The starting design is an antibody Fv directed at a phage-like protein from Pseudomonadaceae, possibly a single domain of it. Every effect on binding described here, like every structure, is predicted by computation rather than measured.

Target: MTHRQTYTVLIPFPTGGGHWSTVGEELDLLDIEASALRTAGRLELTSVLAAKDTTPAKKATTKKAD

Starting design: VH: QVQLVQSGAEVKKPGSSVKVSCKASGGTSIIYLISWVRQAPGQGLEWMGWIIIRYGLTNYAQKFQGRVIITADESSNTAYMELNSLKSEDTAVYYCAKKGSYRGPSGHIVYVFGLGIWGQGTMVTVSS VL: DIVLTQTPLSLPVSLGDQASISCRSSQSVVNSNGDTLLHWYLQKPGQSPKLLIYKVSNRYSGVPDRFSGSGSGTDFTLKISRVEAEDLGVYFCSQLVPGDRYTFGAGTKLELK

The predicted pose of the binder on its target:
Amino acid sequence: MTHRQTYTVLIPFPTGGGHWSTVGEELDLLDIEASALRTAGRLELTSVLAAKDTTPAKKATTKKAD
Amino acid sequence: QVQLVQSGAEVKKPGSSVKVSCKASGGTSIIYLISWVRQAPGQGLEWMGWIIIRYGLTNYAQKFQGRVIITADESSNTAYMELNSLKSEDTAVYYCAKKGSYRGPSGHIVYVFGLGIWGQGTMVTVSS
Amino acid sequence: DIVLTQTPLSLPVSLGDQASISCRSSQSVVNSNGDTLLHWYLQKPGQSPKLLIYKVSNRYSGVPDRFSGSGSGTDFTLKISRVEAEDLGVYFCSQLVPGDRYTFGAGTKLELK
Repeated sequence: MTHRQTYTVLIPFPTGGGHWSTVGEELDLLDIEASALRTAGRLELTSVLAAKDTTPAKKATTKKAD
Repeated sequence: QVQLVQSGAEVKKPGSSVKVSCKASGGTSIIYLISWVRQAPGQGLEWMGWIIIRYGLTNYAQKFQGRVIITADESSNTAYMELNSLKSEDTAVYYCAKKGSYRGPSGHIVYVFGLGIWGQGTMVTVSS
Repeated sequence: DIVLTQTPLSLPVSLGDQASISCRSSQSVVNSNGDTLLHWYLQKPGQSPKLLIYKVSNRYSGVPDRFSGSGSGTDFTLKISRVEAEDLGVYFCSQLVPGDRYTFGAGTKLELK
């Protein structure tokens, strides 16, 4: 059974067809699809990045400006 | 809330260099992508480049390649933009800016993909 | 790099008028998720630019609903339904698609007649 996870782009990379990823873009990828990009530092599991953030600001779905 | 605070105004002679600082504070993001944008008096906005503070990785606009050096100090969460070989046409306000973002329900950072946070600007005047 | 062409460069208005500003891109501004990364800023005199609209039509935090964005392909429009004095200033469109390389339109000055 294939399992997709959410990855956050850290360093932009070409995605084919003349398109590029952007920093902060979230992509739903299989681990095999993400492997080389993650090793190269181009993206990281969104859950790993969230775990490194030590401030728990979990609220109901609300948006706020930086 | 993220804030970007820049160093003060500078007056420089042609041929010299300027280094502007941009300290990021507040917020909980572990990734700070800082863009530098300048604006000459009465003119539009020009993107100069960006840096990812944590990794020191940079990307420069072609126009500024070879004259601009963007650096960072992760411990102070500060980006720096150095512009070399200054000419009178480099007289401008220099801004640092960051994409707008918010924390999603699971705690992850979601970007709005426009530059939502701007420093106050640093006026650099190049005169003989 | 992607060129953004704004029209008009100057837009004289009376308060209460509807205003419309156009931005045309030289190529697609769509990212890998299919998002169109075309944004609008307002810069008031003596101030830093402020984000108004992101991704074509989304109002940023605190932006009044008299501002609306639209467009598809390479043609985009910012509308102000009823211009107020606080709306005066220079409007810029921008994009960031190729490798987070930002470009800006030349600006449209919204000013009183």

Residues are numbered sequentially along each chain, and those labelled VH or VL belong to the antibody. Hydrophobic side chains in CDR-H1 and CDR-H2 cover target Leu10, Ile11 and Pro12. CDR-H3, CDR-L1 and CDR-L3 gather around the loop and strand running from target His19 to Leu27, combining packing with hydrogen bonds to side chains and backbone. Each variant is compared with the parent sequence, meaning the best design up to that point.

## Variant 1

With VH R54K, VH K99L and VL S61R, the modelled interaction gets weaker. No reliable pose emerges. VH Lys99 donates a hydrogen bond to the target Val23 backbone in the parent, which a leucine side chain cannot do, so this is a plausible cause. Lysine at VH 54 retains the positive charge that lay near target Lys52, and VL Ser61 had no stable contact.

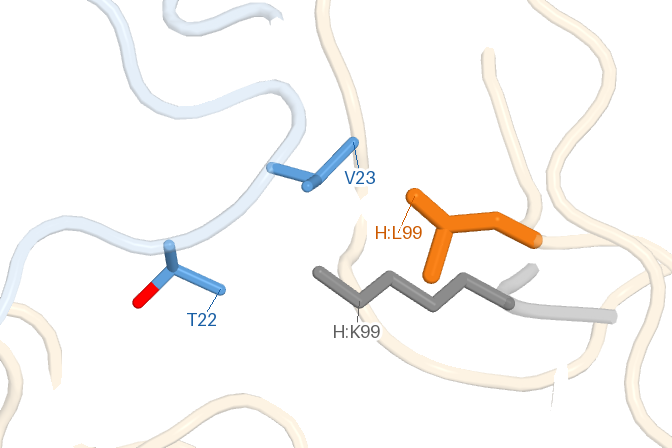
VH K99L beside target Thr22 and Val23, with the old side chain gray, the new one orange and the target residues blue. Here and below, any dashes link polar atoms that lie close in one sampled model; the discussion ignores those that don't recur across predictions.

## Variant 2

VH L57E, VH I109P and VL P98M together improve the modelled interface. VH Glu57 packs against target Ile11 as leucine did and adds a salt bridge to target Arg42, the likeliest source of the gain, though it is not tested alone. VH Pro109 remains peripheral, and VL Met98 takes over the contact with target Trp20. All three substitutions enter the parent sequence.

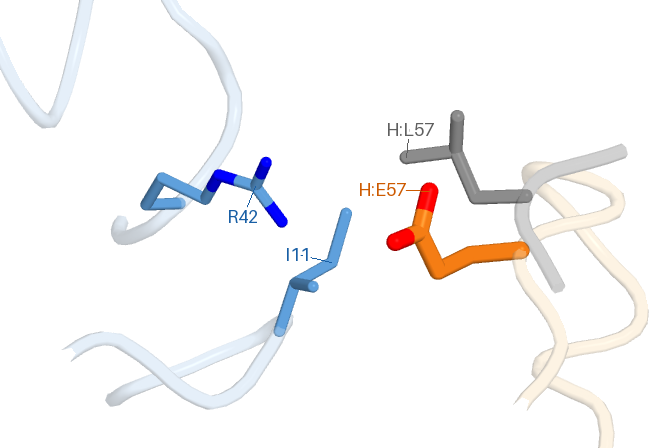
VH L57E with target Ile11 and Arg42.

## Variant 3

The pairing of VL S32Q and VL V97F is predicted to be harmful. VL Gln32 hydrogen-bonds to target Thr15 but gives up the serine's bond to target Glu25. Its neighbours VL Asn31 and Asn33 lose bonds to target Glu25 and the Glu26 backbone, suggesting that the longer side chain unsettles CDR-L1. New bonds to target Thr22 do not compensate, and VL Phe97 finds no lasting contact.

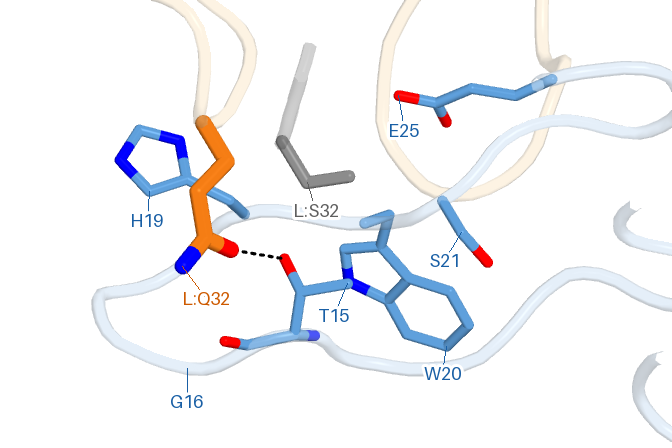
VL S32Q with target Thr15, His19 and Glu25.

## Variant 4

When VH Y55F, VL S32I and VL D100G are combined, the modelled interface deteriorates sharply. The Fv can no longer be placed with confidence. Isoleucine lacks the hydroxyl that VL Ser32 offered target Glu25, and glycine removes the VL Asp100 side chain from its site at target Pro12, Thr22 and Val23. Either loss seems more disruptive than removing the hydroxyl of VH Tyr55.

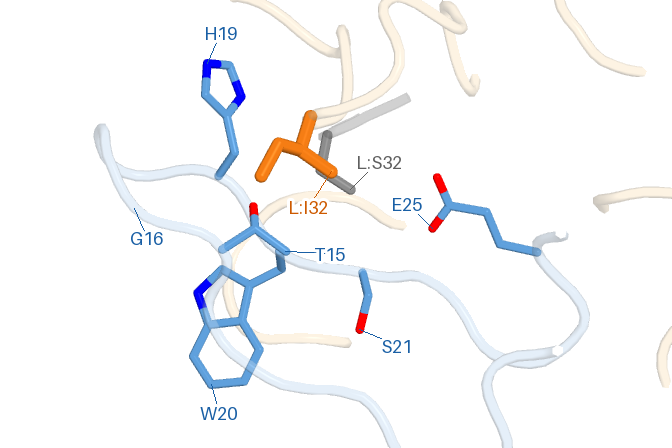
VL S32I, superimposed on the parent pose, near target Thr15, His19 and Glu25.

## Variant 5

VH I52L with VL M98H makes the modelled interaction much weaker. The pose becomes uncertain. In the parent, VH Ile52 rests against target Ile11 and VL Met98 against target Trp20. Altered branching at the first site or a rigid, polar ring at the second could spoil the fit, but the old contacts do not explain so large an effect.

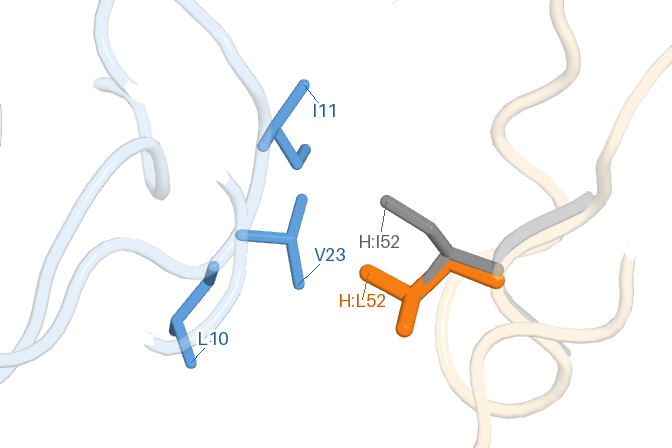
VH I52L, superimposed on the parent pose, near target Leu10, Ile11 and Val23.

## Variant 6

Introducing VL N33K and VL V97G is predicted to be very harmful. No dependable pose remains. VL Asn33 lies along target Glu25 and Leu27 and hydrogen-bonds to the Glu26 backbone, a geometry that lysine probably cannot reproduce despite a charge that suits the acidic strand. VL Val97 only grazed target Trp20, although glycine there might loosen CDR-L3.

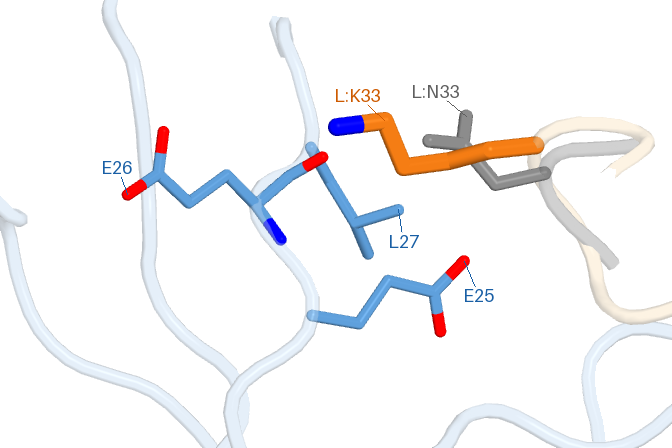
VL N33K, superimposed on the parent pose, beside target Glu25, Glu26 and Leu27.

## Variant 7

The substitutions VL N31M and VL G99R weaken the modelled interaction. VL Met31 merely packs against target Glu25, where asparagine formed a hydrogen bond, and VL Asn33 loses its bond to the target Glu26 backbone. VL Arg99 gains contact with target Trp20, but this apparently cannot replace polar recognition of the strand.

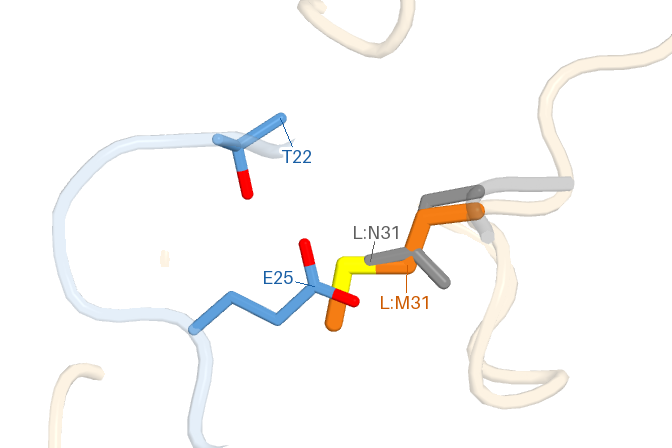
VL N31M with target Thr22 and Glu25, the parent superimposed on the new pose.

## Variant 8

With VH F113L and VL L96G, the modelled interaction gets stronger. VH Leu113 packs only against target Gly24, whereas phenylalanine also reached target Thr22 and Glu25. VL position 96 stays at the margin of target Thr22. Elsewhere, VH Pro109 meets target Asp53 and VL Met98 moves from target Trp20 to His19. Reduced bulk may let the loops settle better, though the contacts give no clear reason. Both substitutions are carried forward.

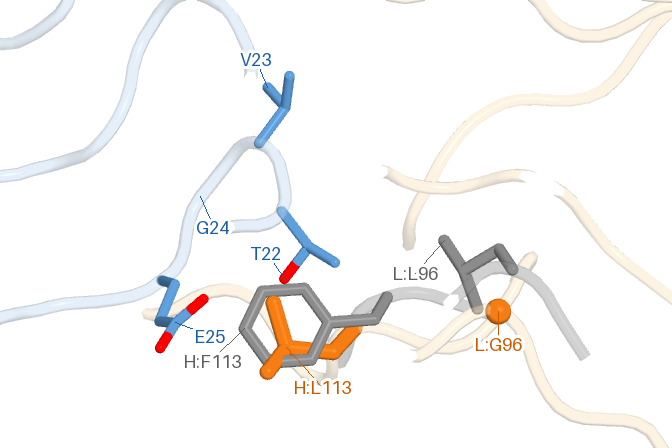
VH F113L and VL L96G with target Thr22, Val23, Gly24 and Glu25.

## Variant 9

VH I30V and VL D100G cause a large deterioration of the modelled interface. A well-defined pose is again absent. Valine shortens a side chain that lay against target Leu49 and Lys52, while glycine removes the one that engaged target Thr22 and Val23. The recurrence of VL D100G from variant 4 casts suspicion on it without isolating it.

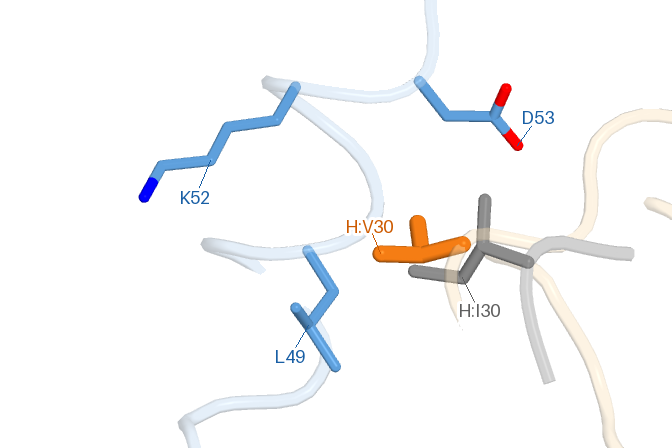
VH I30V near target Leu49, Lys52 and Asp53.

## Variant 10

Combining VH S29G with VL G96D leaves the modelled interaction far weaker. Both positions had only marginal contacts, and neither new residue holds onto the target. The pose shifts, separating VH Glu57 from target Ile11 and VH Pro109 from target Asp53. A carboxylate at VL 96, where both leucine and glycine were accommodated, may be poorly tolerated.

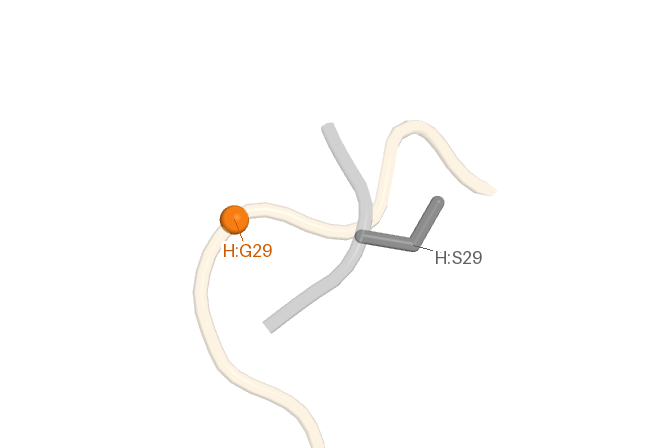
VH S29G, the parent superimposed on the new pose, with no target residue close enough to draw.

## Variant 11

The set VH L113P, VL S32E and VL N33L is predicted to be strongly harmful. The complex has no trustworthy pose, and each substitution offers a possible reason. Proline constrains CDR-H3 where it meets target Gly24, glutamate brings a like charge toward target Glu25, and leucine lacks the amide suited to bonding with the target Glu26 backbone.

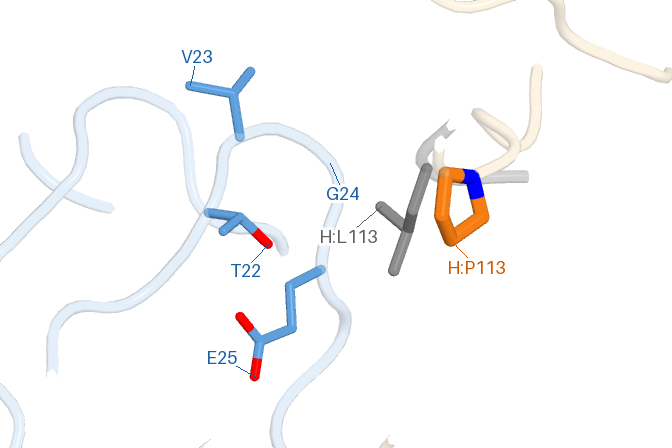
VH L113P, superimposed on the parent pose, beside target Thr22 to Glu25.

## Variant 12

Under VH I31F, VH Y111H and VL M98S, the modelled interface deteriorates. The new VH residues still pack against target Leu10 and Gly24, respectively. VL Ser98 trades packing on target His19 for a hydrogen bond to the Trp20 backbone, and VL Gly99 gains backbone bonds to target Trp20 and Ser21. These additions may not repay the loss of nonpolar surface.

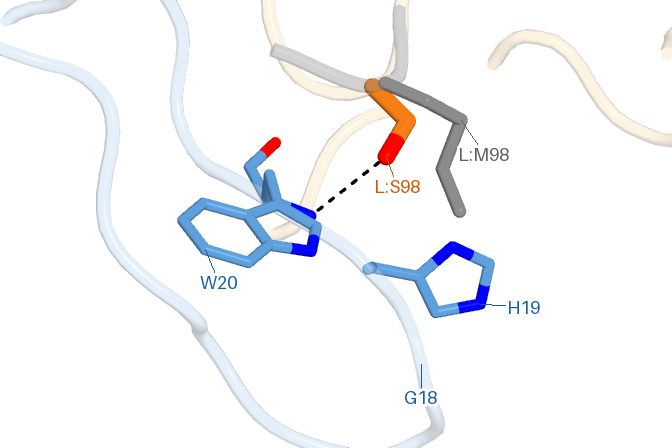
VL M98S with target Gly18, His19 and Trp20.

## Variant 13

The modelled interaction becomes much weaker with VH T28D and VL G99D. No convincing pose is found. VH Thr28 lay at the edge of target Asp53, so aspartate risks repulsion. VL Gly99 skirted target Pro12 and Trp20 to Thr22, where a charged side chain may find neither room nor a partner.

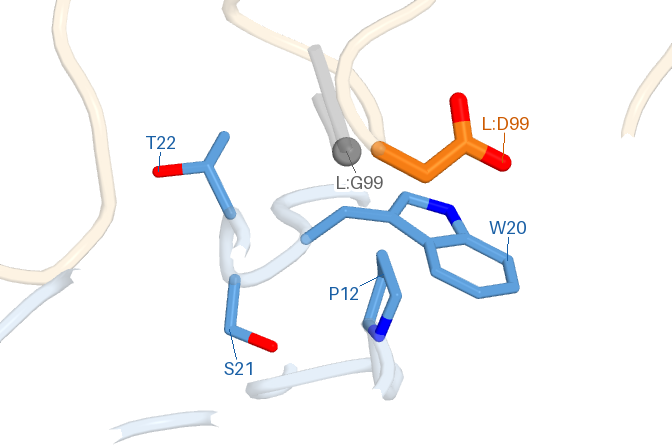
VL G99D near target Pro12, Trp20, Ser21 and Thr22.

## Variant 14

VL L37H together with VL D100E is predicted to be very harmful. The local contacts change little: VL His37 still brushes target Thr22, and VL Glu100 keeps the packing on Thr22 and the bond to the target Val23 backbone. Despite some new contacts elsewhere, VH Leu113 leaves target Gly24 and VL Asn31 loses its bond to target Glu25. The longer acid or the histidine ring may push neighbouring loops out of place.

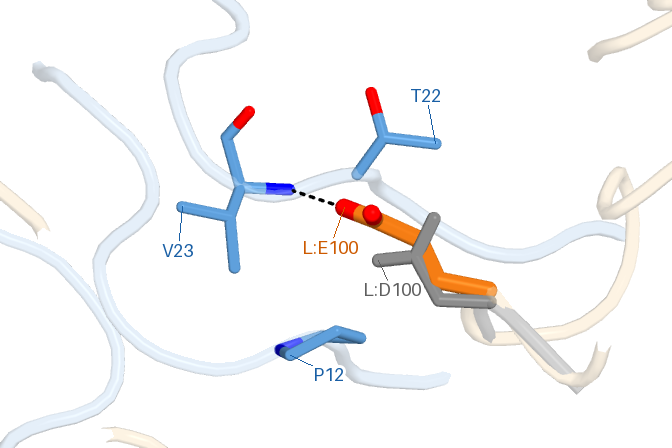
VL D100E with target Pro12, Thr22 and Val23, the parent superimposed on the new pose.

## Variant 15

VH Y55R together with VL D35N is predicted to be helpful. VH Arg55 preserves the tyrosine's packing on target Ile11 and adds a hydrogen bond to the target Ala40 backbone, although it approaches the like-charged Arg42. VL Asn35 bonds to target Glu25, which aspartate did not engage and would tend to repel. VH Lys99 and Leu113 also gain contact with target Thr22, while VH Glu57 leaves target Ile11. Both substitutions join the parent sequence, their individual contributions unresolved.

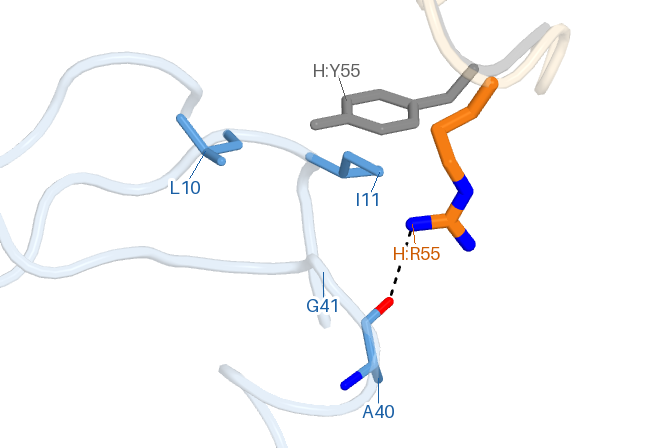
VH Y55R with target Leu10, Ile11, Ala40 and Gly41.

## Variant 16

With VH L33W and VL G99V, the modelled interface deteriorates markedly. VH Trp33 contacts target Val23 as leucine did, and VL Val99 packs against target Pro12 and Trp20, which glycine only skimmed. However, the pose shifts, VL Met98 loses target Trp20 and VL Asp100 loses target Pro12. The added bulk appears to displace existing contacts.

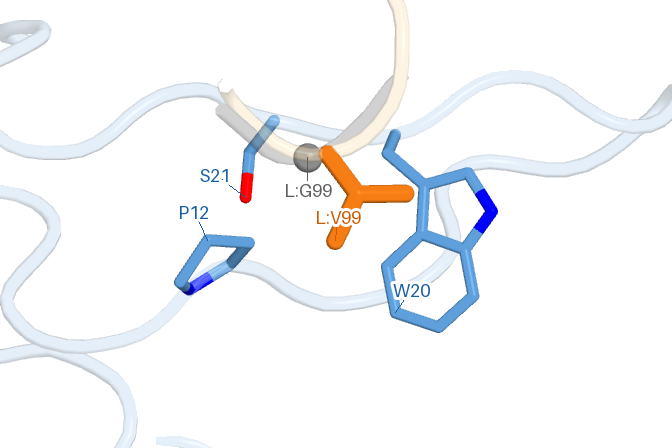
VL G99V with target Pro12, Trp20 and Ser21.

## Variant 17

VH I31V, VH S101D and VL G99V make the modelled interaction far weaker. Neither VH position has a stable target contact before or after. VL Val99 again meets target Pro12 and Trp20 while VL Met98 and Asp100 lose the same contacts as in variant 16. This repetition with different accompanying substitutions suggests that valine crowds out its neighbours.

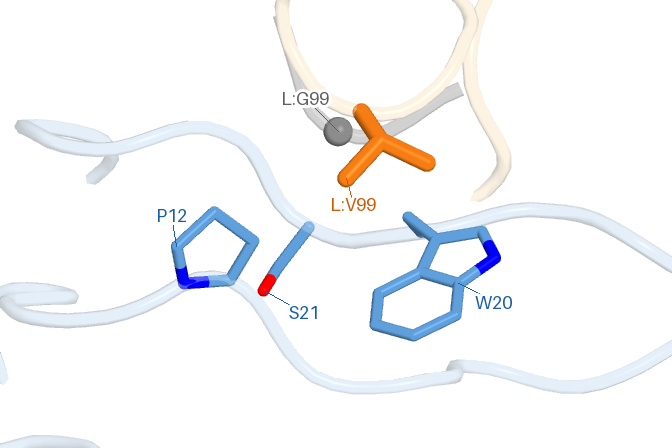
VL G99V in this variant, beside target Pro12, Trp20 and Ser21.

## The resulting design and the target's preferences

The best design is variant 15, which carries VH Y55R, L57E, I109P and F113L with VL D35N, L96G and P98M. Its modelled interaction is much stronger than that of the starting design, and its interface is predicted with confidence.

Final design: VH: QVQLVQSGAEVKKPGSSVKVSCKASGGTSIIYLISWVRQAPGQGLEWMGWIIIRRGETNYAQKFQGRVIITADESSNTAYMELNSLKSEDTAVYYCAKKGSYRGPSGHPVYVLGLGIWGQGTMVTVSS VL: DIVLTQTPLSLPVSLGDQASISCRSSQSVVNSNGNTLLHWYLQKPGQSPKLLIYKVSNRYSGVPDRFSGSGSGTDFTLKISRVEAEDLGVYFCSQGVMGDRYTFGAGTKLELK

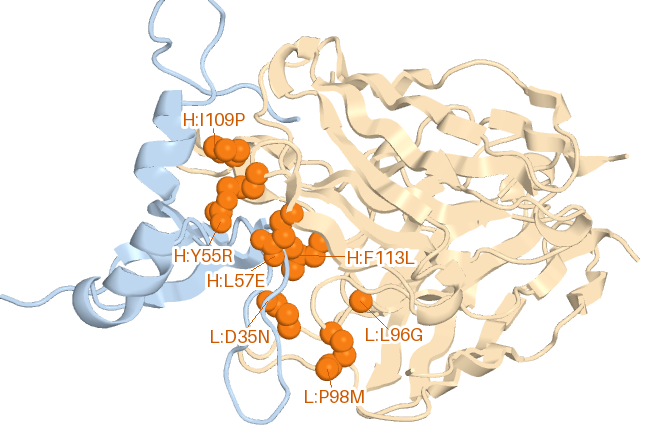
The whole final complex, with the target pale blue, the Fv pale orange and side chains that differ from the start as orange spheres.

The predictions favor short, neutral hydrogen-bonding side chains along target Glu25 and Glu26, supplied by VL Asn31, Asn33 and Asn35, with VL Ser32 beside them and VH His108 also reaching Glu26. At target Thr22 and Val23, they favor keeping VH Lys99 and VL Asp100 as polar partners. Target Arg42 suits an acid at VH 57, while arginine at VH 55 can reach the target Ala40 backbone.

Nonpolar packing completes the modelled interface: VH Trp50 and Ile52 on target Pro12 and Ile11, VH Leu33 on target Val23, VH Tyr111 and Leu113 over target Gly24, and VL Met98 on target Trp20.

The predictions disfavor longer or hydrophobic replacements at VL 31 to 33, acids facing target Glu25, any tested side chain in place of VL Gly99, and removal or lengthening of VL Asp100. Because substitutions were always made in groups, these preferences remain inferences, best supported where the same pattern recurs.